The target is a YwqK family antitoxin from a Glycomyces toxin-antitoxin system.

Target sequence: MGQEELTDTSAMPRVPDDDLDVDGDQRFSYEGRRFTGIGFEENRGGGRDEIAYRDGYQHGPARTIAADGTVLVEDWYCKAFRHGVSRQFRPDGSLAAAVAYDGGTVVWRVAFDGGVATEQWALPSDAPEQESIAKTRTVYDLPPVPGPSAAASLGVH

Starting minibinder sequence: MAKKKDYIHVFEKLIEKIEEYAEEFKKNLKKKDYDAADEALWELRMYIKFLENMWYRVLRRYKR

The predicted pose of the binder on its target:
């Protein structure tokens, strides 16, 4: 194991999402610089929407947060693609659904009731879309998407 | 009253790319270059996905 690099654990800048500028190539900037951080907007009901950016692209989680702090929806993006495991929660905080996106294409989904999977679908391994999905992941250097067994895991995309 | 962002210039750029690759698909189909047509269709699909992502941002801001 080599010497551990210093990890920047500083809080990400948080700015009103309306204060971000965006160009025709979907690059977001704040005060003239490509933005890395969290854009936020208050929603009706006193909650908050938060969108993560890296190097000007939407990258990381996008969350709908209720007024009491409960996360209701958590989507994931990588290099502006919807990519990773999107989760929807009930107001009581229990998981209602997980949907996996691979370069913008749904590859599996699981619905939950009472902590138990009630419906499940996965794109067949021989589906014609599989080649296009793999090409997109390779061309844009997107990370692997977890399989359906990750559906109940908190924070995994 | 506060003006919400509509991102029209982003949509215009994305639509330009969609039109470009739709035209490339048509040209290559006419030439029976099906590999090049398939490549154009893949690009077209990607830009439609980017357009949908931006459209969802607009809908979230106006449909709440």
């Amino acid at each position: 194991m080599g010497q551990e690099e210093l990890t920047d654990t500083s809080a990400m800048p948080r700015v009103p999402d309306d204060d971000l500028d965006v160009d025709g190539d979907q690059r977001f900037s704040y005060e003239g610089r490509r933005f890395t951080g969290i854009g936020f907007e208050e929603n009706r009901g006193g909650g908050r929407d938060e969108i993560a950016y890296r190097d000007g692209y939407q990258h990381g989680p996008a969350r709908t947060i209720a007024a009491d702090g409960t996360v209701l929806v958590e989507d994931w993006y990588c290099k502006a693609f919807r990519h990773g495991v999107s989760r929807q929660f009930r107001p009581d905080g229990s998981l209602a659904a997980a949907v996996a996106y691979d370069g913008g294409t749904v590859v599996w989904r699981v619905a939950f009731d009472g902590g138990v999977a009630t419906e499940q679908w996965a794109l067949p391994s021989d589906a014609p879309e599989q080649e296009s999905i793999a090409k997109t992941r390779t061309v844009y250097d997107l990370p692997p998407v977890p399989g359906p067994s990750a559906a109940a895991s908190l924070g995994v995309h | 009253m506060a003006k919400k962002k509509d991102y029209i210039h982003v949509f215009e750029k994305l639509i330009e790319k969609i039109e470009e690759y739709a035209e490339e698909f048509k040209k290559n189909l006419k030439k029976k270059d099906y590999d090049a047509a398939d490549e154009a269709l893949w690009e077209l699909r990607m830009y439609i996905k980017f357009l949908e992502n931006m459209w969802y941002r607009v809908l979230r801001r106006y449909k709440r």

Every structure here, and every gain, loss or tie, is computed rather than measured.

## Variant 1

Q: In the binder's opening loop, K5 hydrogen-bonds to the target's D18 and L20 backbone. In helix 1, V10 rests on target V22; in helix 2, R60 engages target D49 and T64. Suppose someone swapped in K5T, V10A and R60K. Would that upgrade binding?

A: Yes, a predicted upgrade, and this becomes the current lead. T5 adds hydrogen bonds with target D17 and D18, A10 still meets V22, and K60 keeps T64 but loses the D49 salt bridge in this model. A short, polar threonine may fit the target's backbone better, though no replacement is tested alone.

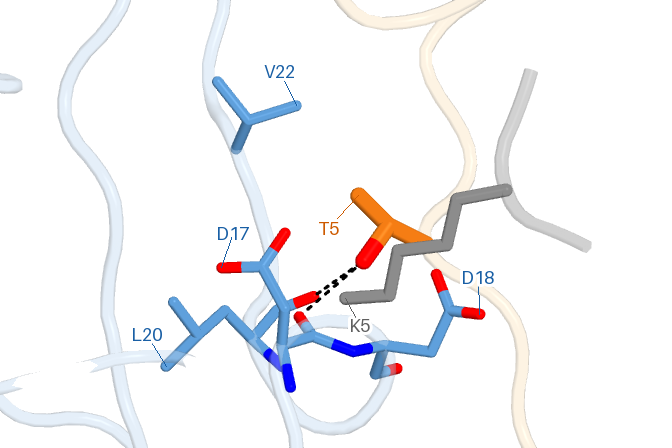
K5T near target D17, D18, L20 and V22, with the old binder overlaid on the new pose (old side chain gray, new orange, target residues blue). The close-ups each come from a single predicted structure, whose polar contacts are dashed; the description keeps to bonds found in a majority of the models.

## Variant 2

Q: The binder's loop residue K4 grazes target D18, and H9 in helix 1 grazes target D23 and G24. Would you call K4R with H9P a gain or a loss?

A: Seemingly a gain in predicted binding, so both join the current lead. R4 settles against D18, while P9 only brushes target V22, D23 and G24. Arginine's broad, positive tip may suit this acidic patch, and proline is often tolerated near a helix's start.

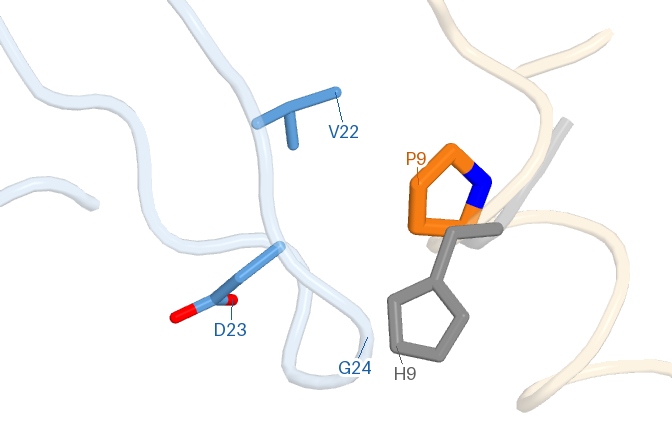
H9P beside target V22, D23 and G24.

## Variant 3

Q: Along binder helix 2, E39 pairs with target K135, N53 hydrogen-bonds to the target's A80 backbone, and R57 engages target D17, F28, Y53 and Q58. Is E39D, N53I and R57F a gain, a loss or neutral?

A: A large predicted loss. D39 keeps its salt bridge, but I53 makes only glancing contact and F57 lies against target I51 and Y77. Greasy side chains probably cannot replace the lost polar bonds.

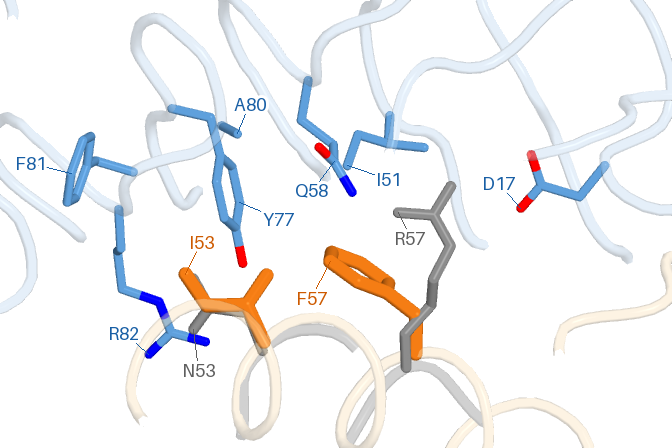
R57F and N53I near target D17, I51, Y77 and A80.

## Variant 4

Q: Binder T5 holds the target's backbone, F50 in helix 2 lies against target Q26, A80 and F81, and the terminal R64 grazes target R44. Is binding lower or higher after T5E, F50Q and R64D?

A: Much lower, by prediction. E5 loses steady contact, Q50 retains only a hydrogen bond to Q26, and D64 approaches target D49. Lost ring packing and repulsion between acids may both contribute.

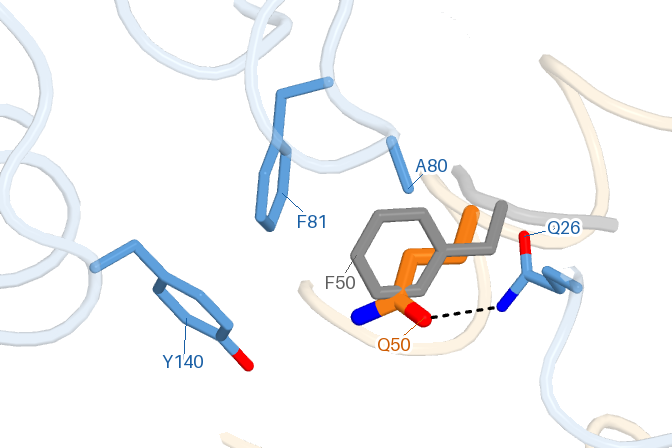
F50Q near target Q26, A80 and F81.

## Variant 5

Q: Binder T5 bonds to the target's backbone, W42 in helix 2 covers target K135, T136, V139 and Y140, and K60 now bonds to target D49 and T64. Would T5W, W42Q and K60R be an upgrade?

A: No, a steep predicted downgrade. W5 finds no steady partner, and R60 only brushes the target. Q42 keeps tryptophan's hydrogen bond to T136 and touches target S132, but leaves V139 and Y140. That bond alone seems a poor substitute for a ring.

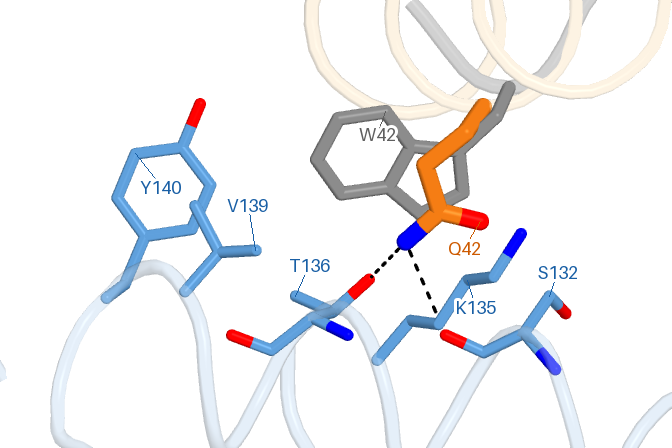
W42Q near target S132, T136, V139 and Y140.

## Variant 6

Q: Binder W42 covers the target helix from K135 to Y140, and R61, late in helix 2, forms salt bridges with target D17 and D18. In your view, is W42V with R61W a gain or a loss?

A: Seemingly a heavy loss in computed binding. V42 reaches only target S132. W61 touches target D17, E41 and D49 and hydrogen-bonds to D17, but lacks the charge those acids probably favor.

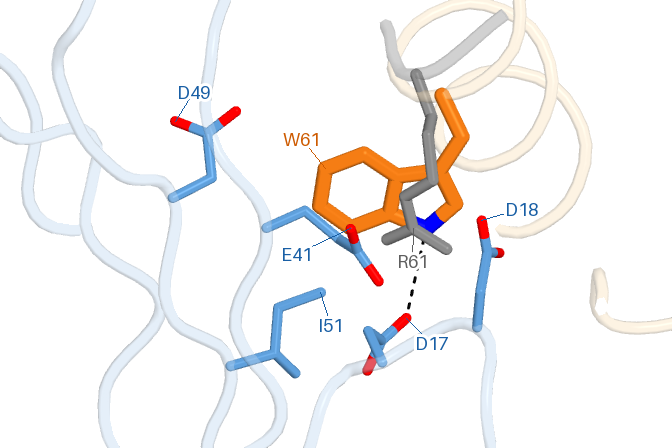
R61W among target D17, D18, E41 and D49.

## Variant 7

Q: K13 in binder helix 1 rests on target G24, while R61 pairs with target D17 and D18. How would you label K13I with R61G: gain, loss or neutral?

A: Loss, and a large one in the model. I13 still rests on G24, whereas G61 has no steady contact. The missing salt bridges are the likelier cause, and glycine may also loosen the helix.

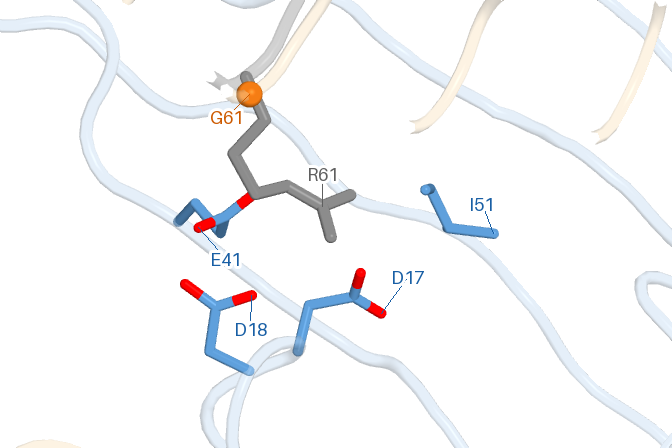
R61G near target D17, D18 and E41.

## Variant 8

Q: Binder N53 bonds to the target's A80 backbone, and R57 to target D17, Y53 and Q58. Is binding lower or higher after N53D and R57D?

A: It is predicted to be far lower. D53 gains a salt bridge with target R82, and D57 a hydrogen bond with target Y77, but the original bonds disappear. Reversing the charge that paired with D17 probably outweighs these additions.

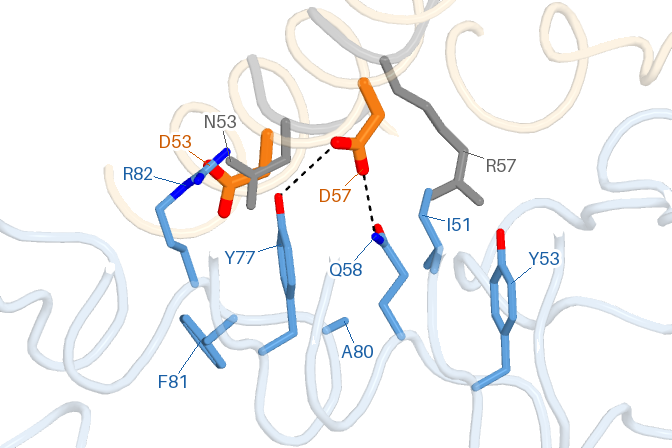
R57D and N53D near target Y53, Q58, Y77, A80 and R82.

## Variant 9

Q: The binder's loop residue K3 bonds to the target's D18 and L20 backbone and pairs with D21. Binder K13 meets target G24, and R64 grazes target R44. Suppose we try K3I, K13L and R64Q. An upgrade?

A: No, a major predicted downgrade. L13 keeps G24, and Q64 gains contacts with target N43, R44 and D49, but I3 merely brushes D18. This acidic stretch likely prefers lysine's charge and reach.

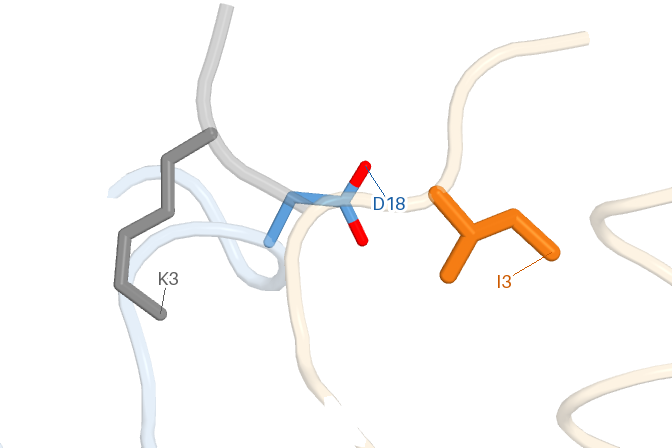
K3I near target D18, with the old binder overlaid on the new pose.

## Variant 10

Q: Binder W42 covers the target helix, M46 one turn along meets target F81 and T136, and R57 pairs with target D17. Would you judge W42Y, M46Q and R57I a gain or a loss?

A: Seemingly a loss, going by the prediction. Y42 keeps target K135 and T136 but not V139 or Y140, Q46 barely engages, and I57 packs against target F28 and I51 without polar bonds. Both thinner packing and the lost charge could matter.

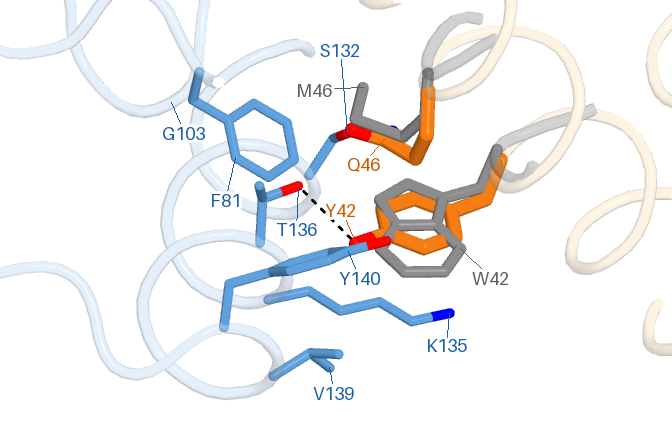
W42Y and M46Q near target F81, K135, T136, V139 and Y140.

## Variant 11

Q: Binder W42 spans target K135, T136, V139 and Y140, while R57 bonds to target D17, Y53 and Q58. Is W42F with R57L a gain, a loss or neutral?

A: A large computed loss. F42 retains most of its packing, though not Y140 or the T136 hydrogen bond. L57 touches target F28 and Q58 but forms none of arginine's bonds, making it the stronger suspect.

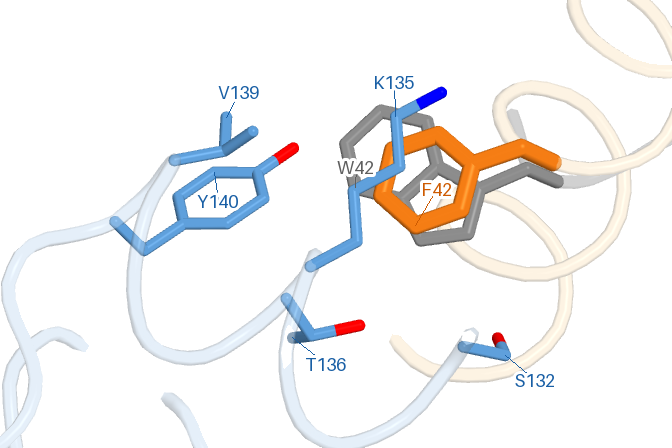
W42F near target K135, T136, V139 and Y140.

## Variant 12

Q: In the binder, loop residue D6 grazes target V22, F50 lies against target Q26, A80 and F81, and R61 pairs with target D17 and D18. Do D6W, F50V and R61T lower or raise binding?

A: They lower predicted binding sharply. The model cannot place this binder with confidence, so its contacts cannot be interpreted. Giving up both a packing ring and a paired charge is a plausible cause.

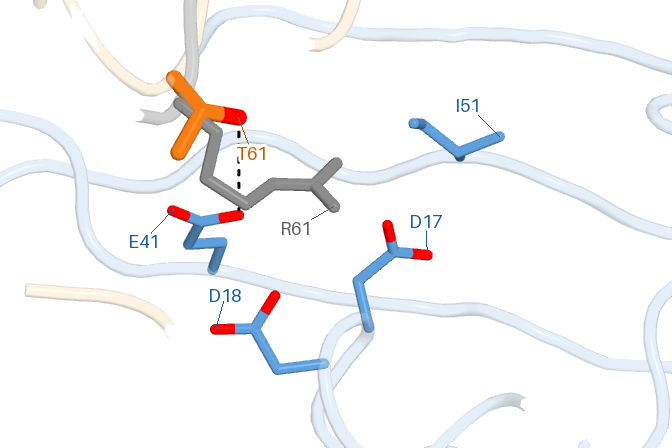
R61T with target D17, D18, E41 and I51.

## Variant 13

Q: Binder E39 pairs with target K135, and F50 rests on target Q26, A80 and F81. Suppose someone swapped in E39W and F50Y. Would that be an upgrade?

A: No, a severe predicted downgrade. W39 lies against K135 without a salt bridge, while Y50 keeps all its neighbors. The lost charge pair or an awkward hydroxyl might matter, but the contacts do not explain so large a drop.

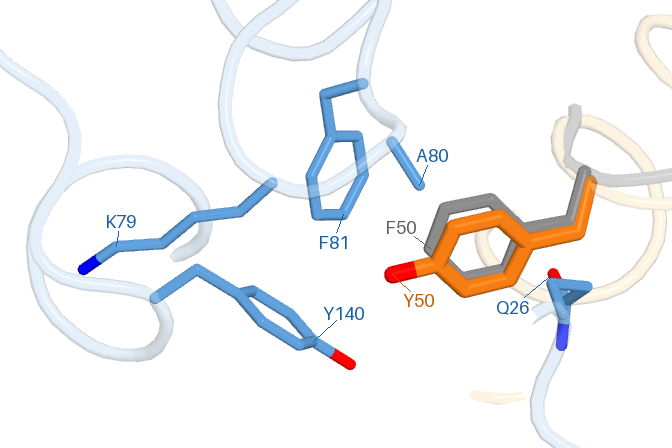
F50Y beside target Q26, A80 and F81.

## Variant 14

Q: Binder N53 bonds to the target's A80 backbone, and R57 engages target D17, F28, Y53 and Q58. Is N53I with R57Y a gain or a loss, would you say?

A: Seemingly a large loss in modelled binding. I53 only skims the surface. Y57 packs against target D17, F28 and I51 and hydrogen-bonds to Y53, yet offers no salt bridge, suggesting that filling this site is not enough.

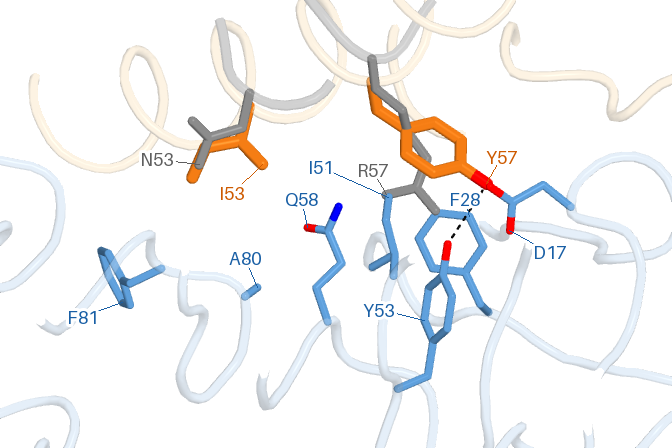
R57Y and N53I near target D17, F28, I51, Y53 and A80.

## Variant 15

Q: On binder helix 2, W42 covers the target helix, M54 touches target Q26, and Y62 hydrogen-bonds to target D18. Which label fits W42F, M54I and Y62W: gain, loss or neutral?

A: Loss, as computed. F42 reaches only target K135 and T136, I54 keeps Q26, and W62 has no steady contact. The lost D18 bond or reduced packing could be responsible.

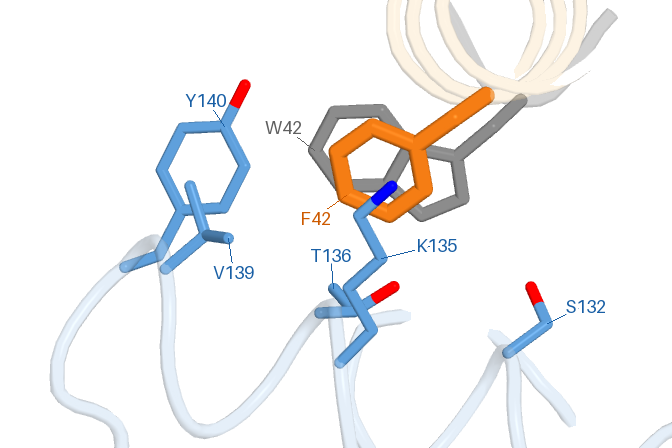
W42F near target K135, T136, V139 and Y140.

## Variant 16

Q: Binder T5 bonds to the backbone of target D17, D18 and L20, and L14 in helix 1 grazes target Q26. Is binding lower or higher after T5Y and L14T?

A: Far lower, the model predicts. T14 gains a hydrogen bond to Q26, but Y5 has no steady contact, and binder R4 leaves D18. The ring may unseat the loop.

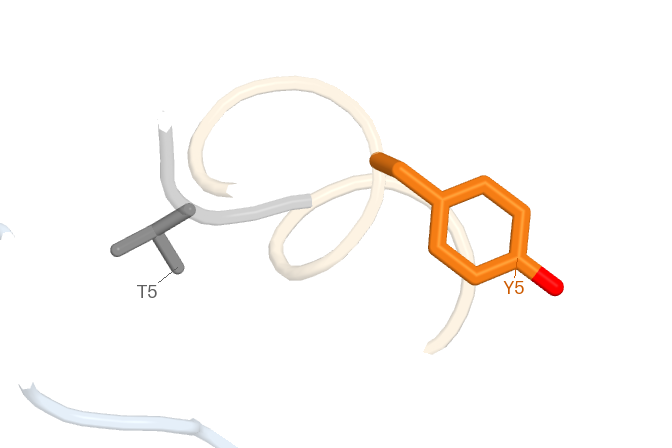
T5Y, with the old binder overlaid on the new pose and no target residue near enough to draw.

## Variant 17

Q: Again binder T5 holds the target's backbone and L14 grazes target Q26, while F50 meets target Q26, A80 and F81. Would T5Y, L14N and F50I be an upgrade?

A: No, a large predicted downgrade. Here Y5 bonds to target D17 and packs against L20, D21, V22 and F28, but binder K3 loses its bonds to the target's backbone. N14 and I50 only brush Q26. Tyrosine's new contacts apparently cannot offset a disturbed loop and the missing ring at 50.

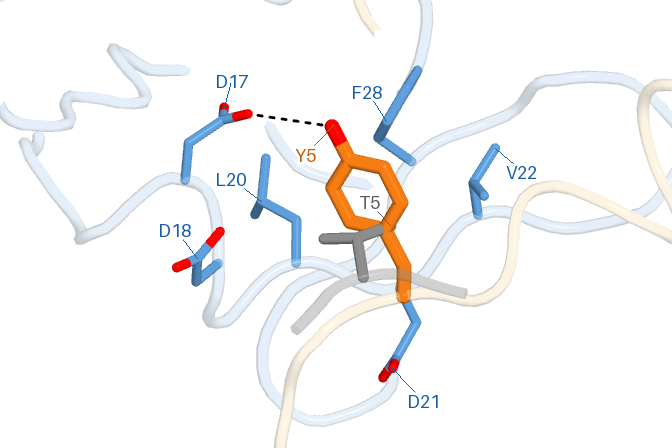
T5Y among target D17, L20, D21, V22 and F28.

## Variant 18

Q: Binder K13 rests on target G24, W42 covers the target helix, and M46 meets target F81 and T136. Would you kindly say whether K13G, W42F and M46V make a gain or a loss?

A: Seemingly a predicted gain, and all join the current lead. G13 barely meets G24. F42 packs against target K135, T136, V139 and Y140 without a hydrogen bond, V46 meets F81 and Y140, and binder E43 now bonds to Y140. Smaller nonpolar side chains may fit more snugly together here. Since W42F also appeared in losing variants, its effect may depend on its companions.

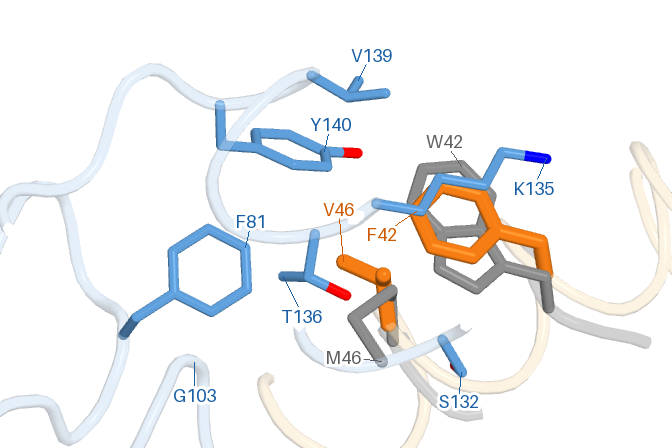
W42F and M46V near target F81, K135, T136, V139 and Y140.

## Variant 19

Q: L29 in binder helix 1 has no steady target contact, and K63, ending helix 2, grazes target R44. Is L29A with K63R a gain, a loss or neutral?

A: Neutral, by prediction, so the current lead stays. A29 remains out of contact and R63 still only grazes R44, which probably explains the tie.

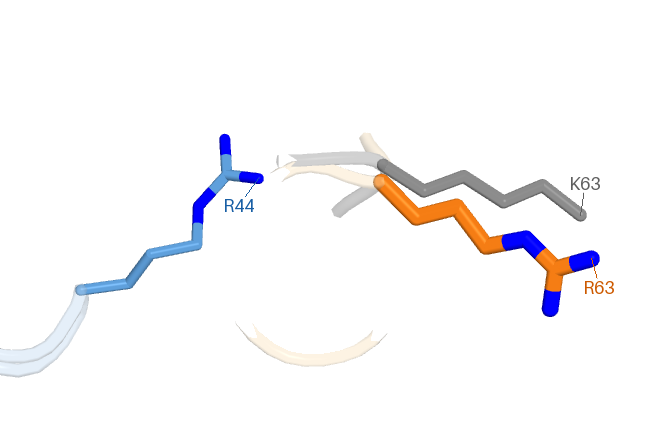
K63R near target R44.

## What the predictions favor

The best design is variant 18, carrying K4R, K5T, H9P, V10A, K13G, W42F, M46V and R60K. Its interface is confidently modelled, and its predicted binding is far better than the starting design's.

Final sequence: MAKRTDYIPAFEGLIEKIEEYAEEFKKNLKKKDYDAADEALFELRVYIKFLENMWYRVLKRYKR

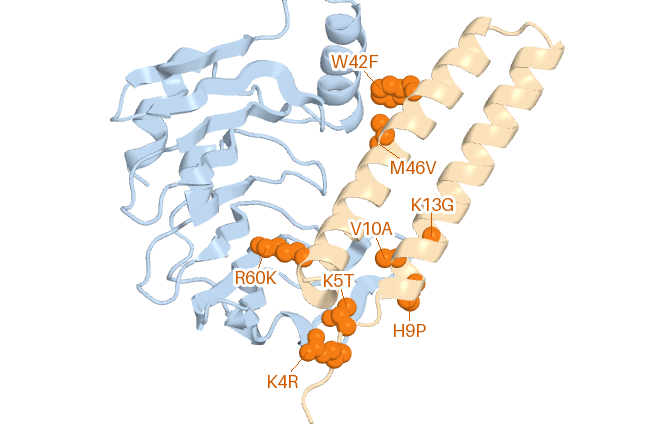
The final complex, with the target pale blue, the binder pale orange and side chains that differ from the start as orange spheres.

Because replacements always came in groups, preferences at single positions are inferences. Against the target's acidic stretch from D17 to D21, the predictions favor positive side chains at binder positions 3 and 4 and a small hydrogen-bonding threonine at 5. Helix 1 can manage with small residues at 9, 10 and 13.

On helix 2, they favor nonpolar packing by binder F42, V46 and F50 across target F81, V139 and Y140, flanked by E39 pairing with target K135 and N53 bonding to the target's A80 backbone. Farther along, they favor long, positive side chains: binder R57 for target D17, K60 for D49, and R61 for D17, D18 and E41. Every variant that replaced R57 or R61 fared worse.

The predictions argue against removing those arginines, putting a bulky or acidic residue at 5, losing the ring at 42, or replacing F50. New contacts elsewhere did not make up for those changes.